The target is uracil phosphoribosyltransferase from Gammaproteobacteria.

Target sequence: MDEHEHGQNPHFDLPPNVTCFARTENAANSKRALYLEQLRNRELPYQEFRKTADKLFNRIADDMALQSIENEVILTPIFRAGLSLLPVFMQRITNSRLCSIGVKRNEETAMPEPYLFKVPPEVGDQAKFIILEPMIATAGTMCYSLGMLKQQGYNLNNIEIIAIFCALEAVNRLQKEYPEVHIHTEVVDPTLDDKKFIVPGCGDFGDRYFGT

Starting binder: MRSPREADQIEVLLELVATSGAGRAPFAQLLDQFLEEVEKGKMSQEQFQDVVEVFQVFARQMRERDQ

Predicted starting complex, target first:
């Protein structure tokens, strides 16, 4: 019931490929901590959830020093929830191109399979892919998506992920399977529940952002 | 390959993109990528509607910014 104080600054180690903005020096005393608390509130209506999420997205974009990127950027939303991040990052990187990834679970095998995978033509070897996905629970979809990019021959050292909520399990899996890939996330939550939702999390980010 | 309702939804989205202001080029690119995959016939009706709803949200946001 009164677990809020421990969720701000959990005492577990993060792998070296993770930047966790909620753990930065001034995070607890800034508006980003208020925005995170608001997103966790399951009673927040979707219009307010979206407004709050957009404010937090802008804080993350500010922290990432996007103006210093010299290579071409391919913004890579994971459909559907990852599209929520796209307007903010498109506005900050105005000449970026887009890669679209949609992955579904096969109903018979429970294995991932793509329903959408489109990379723009003539992507150079040095292009930076910035994958947008607000929630990474088991990292199954993310690992599959990284595998598809690797199979296309893209350099994993040039791939970064922007998330809002990652489970500790997910970031540890990504470090083990894709250590070249850097993860920027607002928060890392300690556990998944029995249905593989992030705990404490915020529920279904896509449903809450898009009002479904 | 398109039901009449799906064709109507796509037409409305294309019109909203065509009349939107700044930033519409990346939005149009995503819509084109999405429509190519719809043409392949591998997308379920649920997946189609989920993505259409996102584009409708974006179109409304772009219209409000132009006001």

All structures and binding effects here are model predictions, and experiments might show otherwise.

The first mutant is E36P+F58H, in the binder's second and third helices. The starting design, its parent, has no reliable placement on the target, so neither old residue has known contacts. For this variant, we'd expect binding to be weaker than the parent's. It is not reliably placed either, and proline may disrupt the second helix.

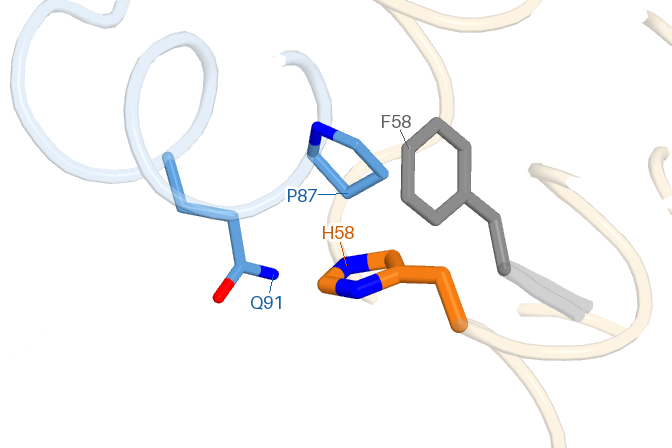
F58H with the old binder overlaid on the new pose, near target P87 and Q91 (old side chain gray, new orange, target residues blue). Here and below, any dashes link polar atoms that lie close in one sampled model; the text counts only contacts that most of the models share.

L30F+V57F puts aromatic rings on the same two helices, again at positions without assigned partners. Its predicted affinity is essentially unaltered. The binding mode stays uncertain, and the parent is kept.

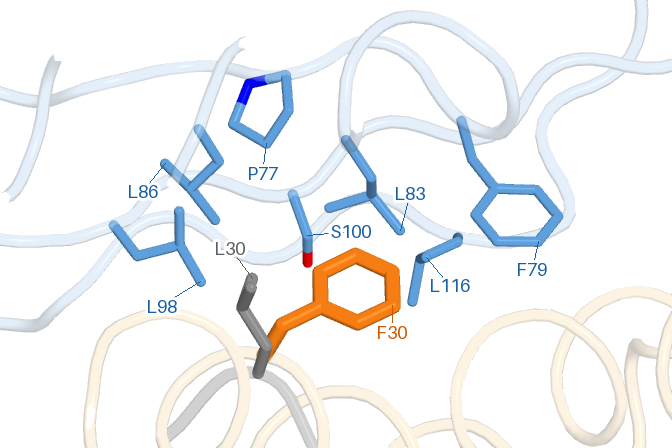
L30F with target P77, F79, L83, L86, L98 and S100.

E36D+E37I shortens one glutamate in the second helix and makes its neighbor hydrophobic. Incorporating the pair is predicted to reduce affinity. No contacts can be assigned, though both new residues generally form helices less readily than glutamate.

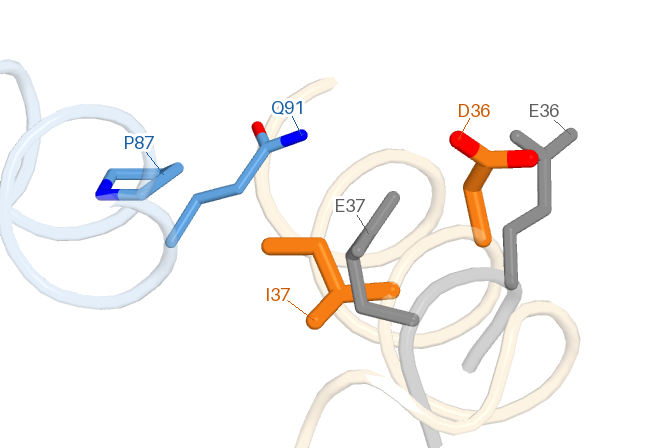
E36D+E37I with the old binder overlaid on the new pose, near target P87 and Q91.

P26I+L30W enlarges two side chains early in the second helix. Given these substitutions, modelled binding drops. Without a dependable complex, the cause is unclear.

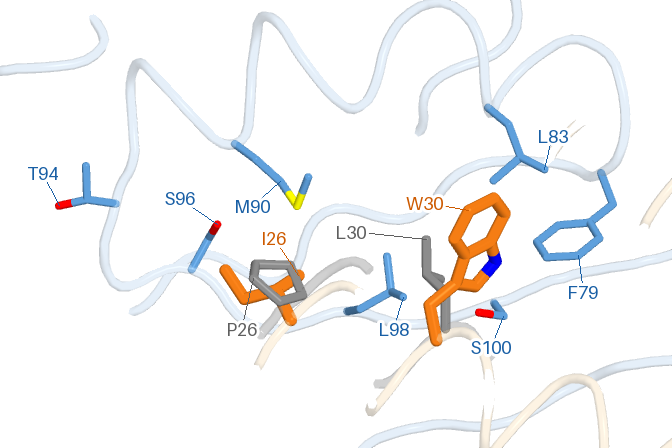
P26I+L30W with target F79, L83, M90, L98 and nearby residues.

Q29D+Q47E adds a negative charge to each of the second and third helices. If we introduce it, the prediction is roughly steady binding. The binder still finds no definite position, and the substitutions are not kept.

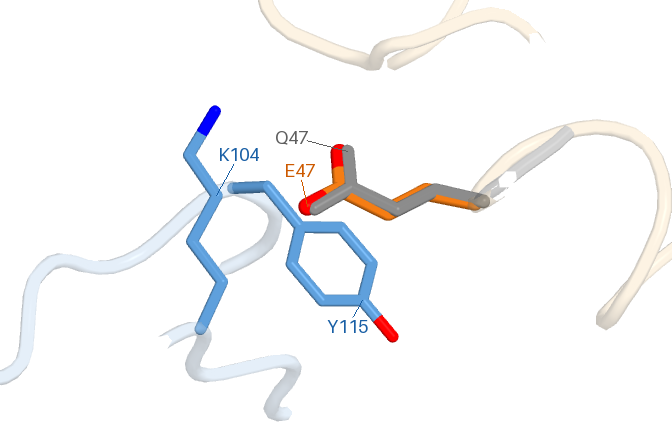
Q47E with target K104 and Y115.

P26L+Q33S replaces the second helix's proline and shortens a glutamine two turns along. We'd expect this variant to bind more weakly than the parent. There is no trustworthy interface to explain why.

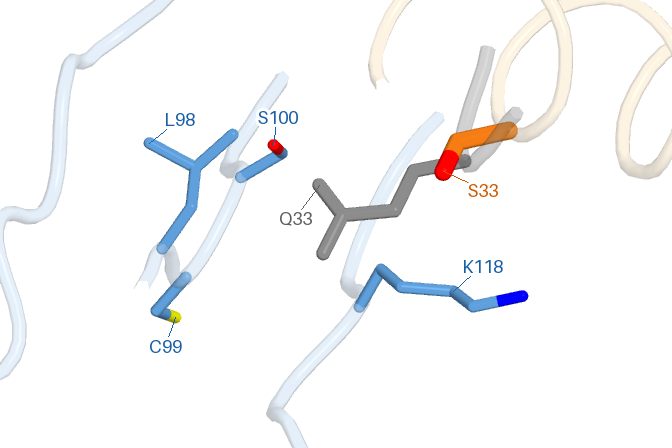
Q33S with target L98, C99, S100 and K118.

K42E+F58W reverses a charge in the loop between these helices and enlarges the ring at 58. Predicted affinity is compromised. Docking remains uncertain, so neither substitution can be singled out.

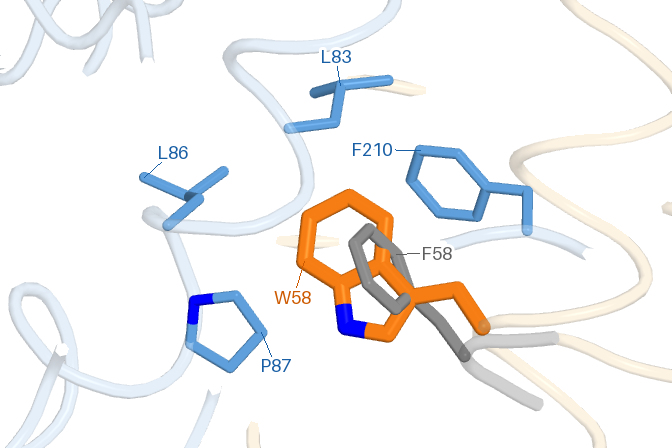
F58W with target L83, L86, P87 and F210.

E37S+F58L removes a charge from the second helix and makes position 58 aliphatic, still starting from the unplaced original. Incorporating it is predicted to boost affinity. The binder now has a defined position: S37 hydrogen-bonds to the backbone of target Y115, and L58 rests against target L83, P87 and F210. Leucine plausibly fits this nonpolar patch better than a rigid ring, although the serine may share the credit. This mutant becomes the parent.

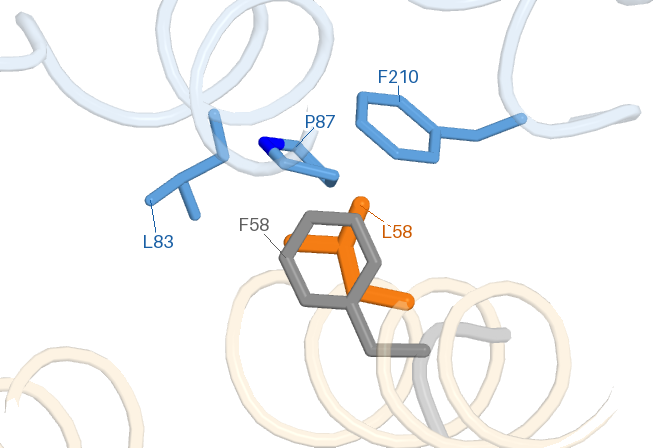
F58L with target L83, P87 and F210.

L30Y+F55Y changes two hydrophobic residues: L30 lies against target F79 and L98, and F55, in the third helix, also meets F79. With both tyrosines, computed binding drops. The defined placement is lost, perhaps because hydroxyl groups and extra bulk are hard to bury around target F79.

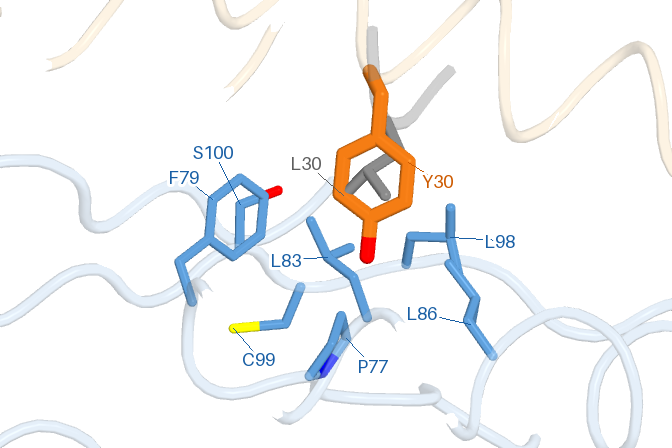
L30Y with target P77, F79, L83, L86, L98 and S100.

Next is Q33E+M43L. Q33 hydrogen-bonds to target S100 and the backbone of target L98, and leans on target K118; M43, in the loop, touches target Y115. If we introduce the pair, the prediction is tighter binding. E33 gives up the backbone bond but keeps its other partners, and its charge may suit the nearby lysine. L43 stays on target Y115, joined by binder K42, while binder Q47 leaves that ring and binder Q61 leaves target R50. Either substitution could be responsible, and both carry forward.

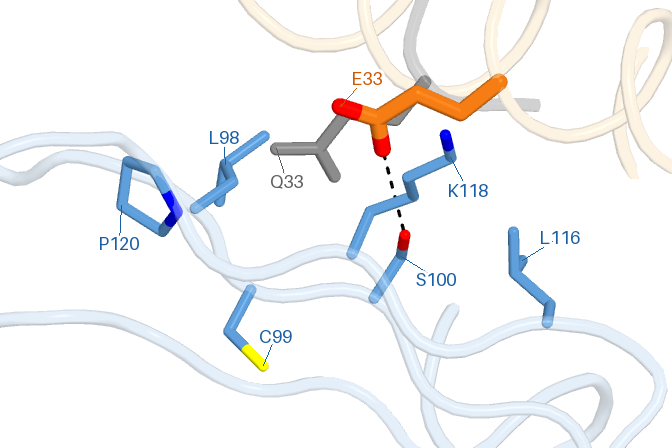
Q33E with target L98, C99, S100, L116, K118 and P120.

E33A+M62D removes the glutamate that meets target S100 and K118, and replaces a third-helix methionine that only grazes target P87. We'd expect weaker binding than the parent's. A33 still touches target K118 but cannot bond to S100, and D62 finds no lasting partner. The missing hydrogen bond and an acid near a nonpolar surface could both be costly, even though binder K40 no longer sits near the like charge of target K118.

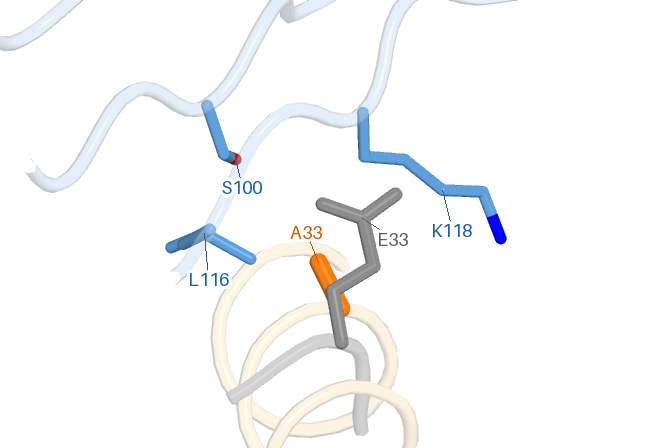
E33A with target S100, L116 and K118.

P26R+L58K puts positive charges where P26 contacts target M90 and L98 and where L58 contacts target L83, P87 and F210. Predicted affinity is severely compromised. The complex is no longer reliably placed, probably because these hydrophobic patches offer little to compensate a buried charge.

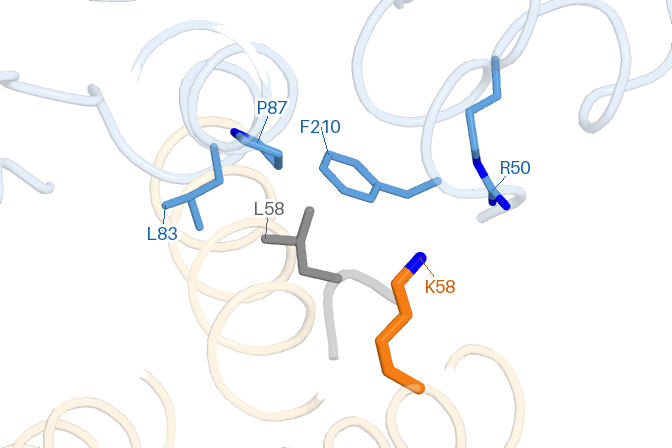
L58K overlaid on the parent's pose, with target R50, L83, P87 and F210.

V54L+R65Q alters the third helix, where V54 nestles against target R80, L83 and F210, and R65 just brushes target Q91. Incorporating it is predicted to reduce affinity sharply. No dependable binding mode remains. Leucine may be too large for the space at 54, though losing the arginine could also matter.

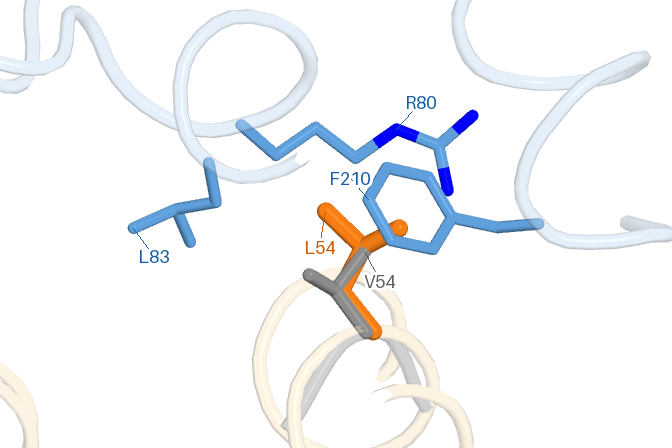
V54L overlaid on the parent's pose, with target R80, L83 and F210.

In P26L+K42P, the old proline sits on target M90 and L98, while K42 touches target Y115 and bonds through its backbone to target K104. Given this pair, modelled binding drops. L26 keeps the same partners and P42 keeps the backbone bond, but the loop residue no longer reaches Y115, and binder S37 loses its bond to that tyrosine's backbone. Proline may reshape the loop, although P26L is not tested alone.

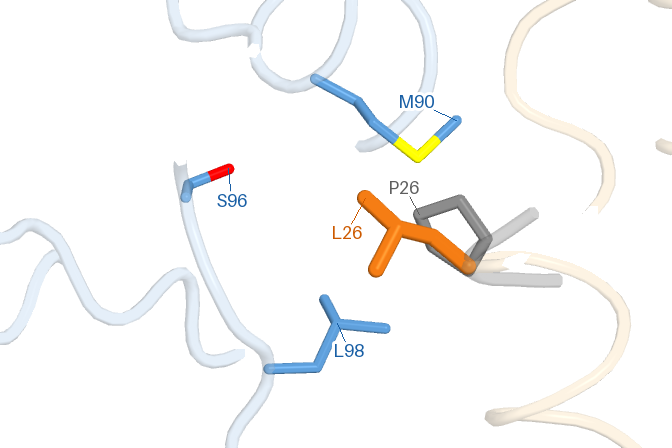
P26L with target M90, S96 and L98.

E33Y+E36A removes two acids from the second helix: E33 bonds to target S100 and touches target K118, and E36 forms a salt bridge with that lysine. If we introduce it, the prediction is looser binding. Y33 retains only the lysine contact, and A36 has no consistent partner. Losing the hydrogen bond and the negative charge together is a likely explanation.

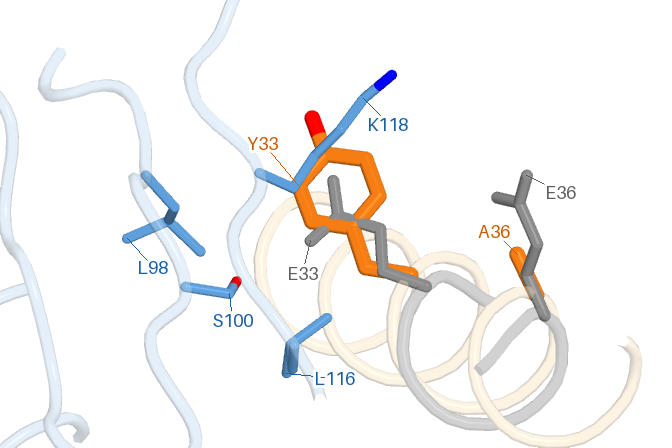
E33Y+E36A with target L98, S100, L116 and K118.

L30F+L58S enlarges the residue against target L98 and shrinks the one covering target L83, P87 and F210. We'd expect binding to be far weaker than the parent's. The binder loses its defined placement. A small polar serine probably leaves the hydrophobic patch poorly covered. L30F was part of a neutral mutant earlier, but that parent had no settled interface to disturb.

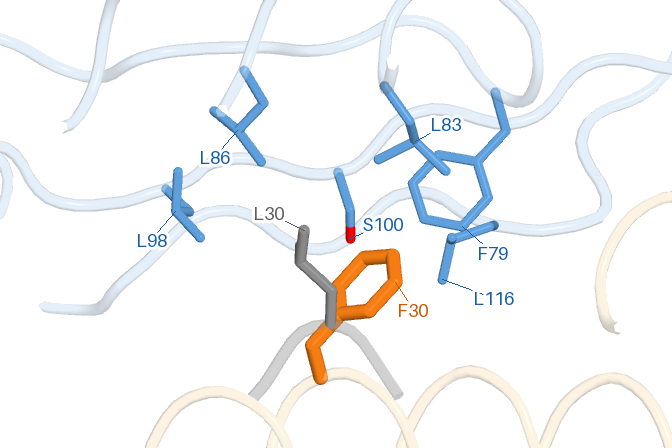
L30F overlaid on the parent's pose, with target F79, L83, L86, L98 and S100.

V54A+L58V trims two residues a turn apart in the third helix. Both touch target L83 and F210, with V54 also reaching R80 and L58 reaching P87. Predicted affinity is greatly improved. A54 keeps target R80 and F210, and V58 keeps L83 and P87. New contacts appear between binder L30 and target S100, binder D50 and target R80, and binder V57 and target R50, suggesting that smaller nonpolar side chains let the helices settle closer. Binder E36 loses its salt bridge to target K118, while binder K40 moves away from that like charge. Both substitutions enter the parent.

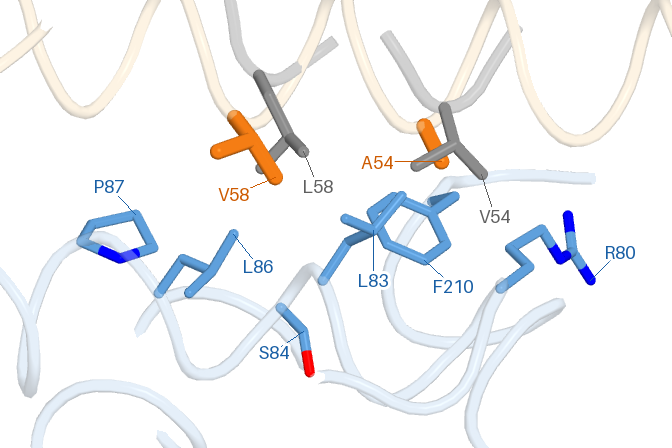
V54A+L58V with target R80, L83, S84, L86, P87 and F210.

R24W+Q47D changes a second-helix arginine with no stable target partner and a third-helix glutamine that only skims target K104. Incorporating it is predicted to boost affinity. Neither new residue holds a target contact. Binder R65 gains contact with target Q91, but binder K42, Q61 and M62 lose their links to target K104, Y209 and L86, respectively. The contacts do not explain the gain. Both substitutions are kept.

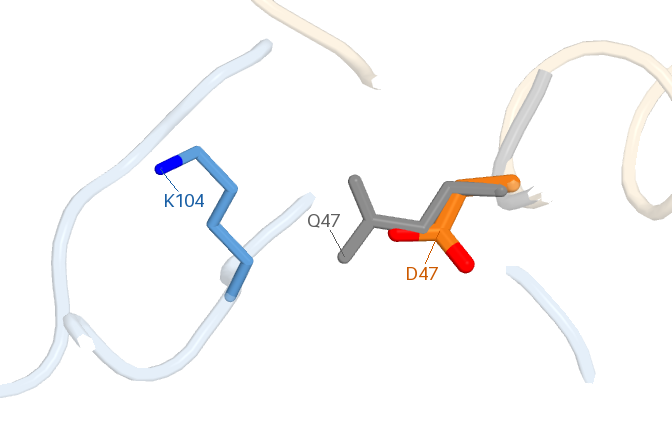
Q47D with target K104.

That mutant is the best design overall. It carries R24W+Q33E+E37S+M43L+Q47D+V54A+F58V, has a confidently modelled interface, and is predicted to bind far better than the starting design.

Final binder: MRSPREADQIEVLLELVATSGAGWAPFAQLLDEFLESVEKGKLSQEDFQDVVEAFQVVARQMRERDQ

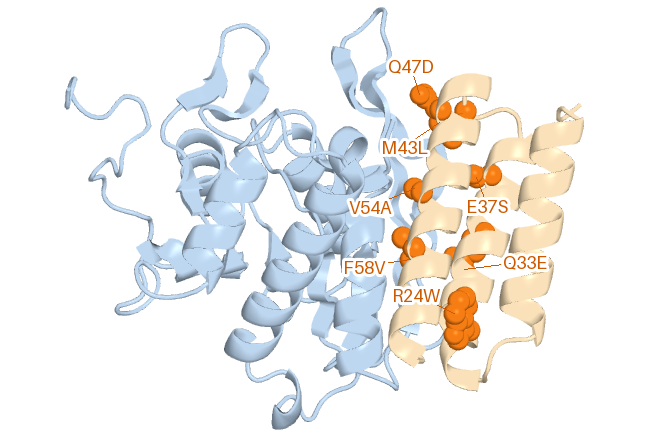
The final complex, with the target pale blue, the binder pale orange and side chains that differ from the start as orange spheres.

The predictions favor a closely fitted hydrophobic face built from the binder's second and third helices. Binder L30, F34, V51 and F55 surround target F79, binder P26 and F27 cover target M90, and binder F34, K42 and L43 meet target Y115. On the third helix, small nonpolar residues do best: alanine at 54 against target R80 and F210, and valine at 58 against target L83 and P87, flanked by V57 and M62.

Around this core, the predictions favor polar partners. Binder E33 bonds to target S100 beside K118, binder Q61 bonds to target D54, and binder R65 bonds to target N58 and Q91. The salt bridge from binder E36 appears dispensable, and some like charges remain close in the final model, including binder K40 near target K118 and binder R60 near target R50.

The predictions disfavor enlarging 54, placing aromatic, polar or charged residues at 58, putting tyrosines at 30 and 55, replacing P26, adding proline at 36 or 42, and giving up the hydrogen bond from 33 to target S100. Every substitution was tested in a pair, so these preferences for individual positions remain inferences.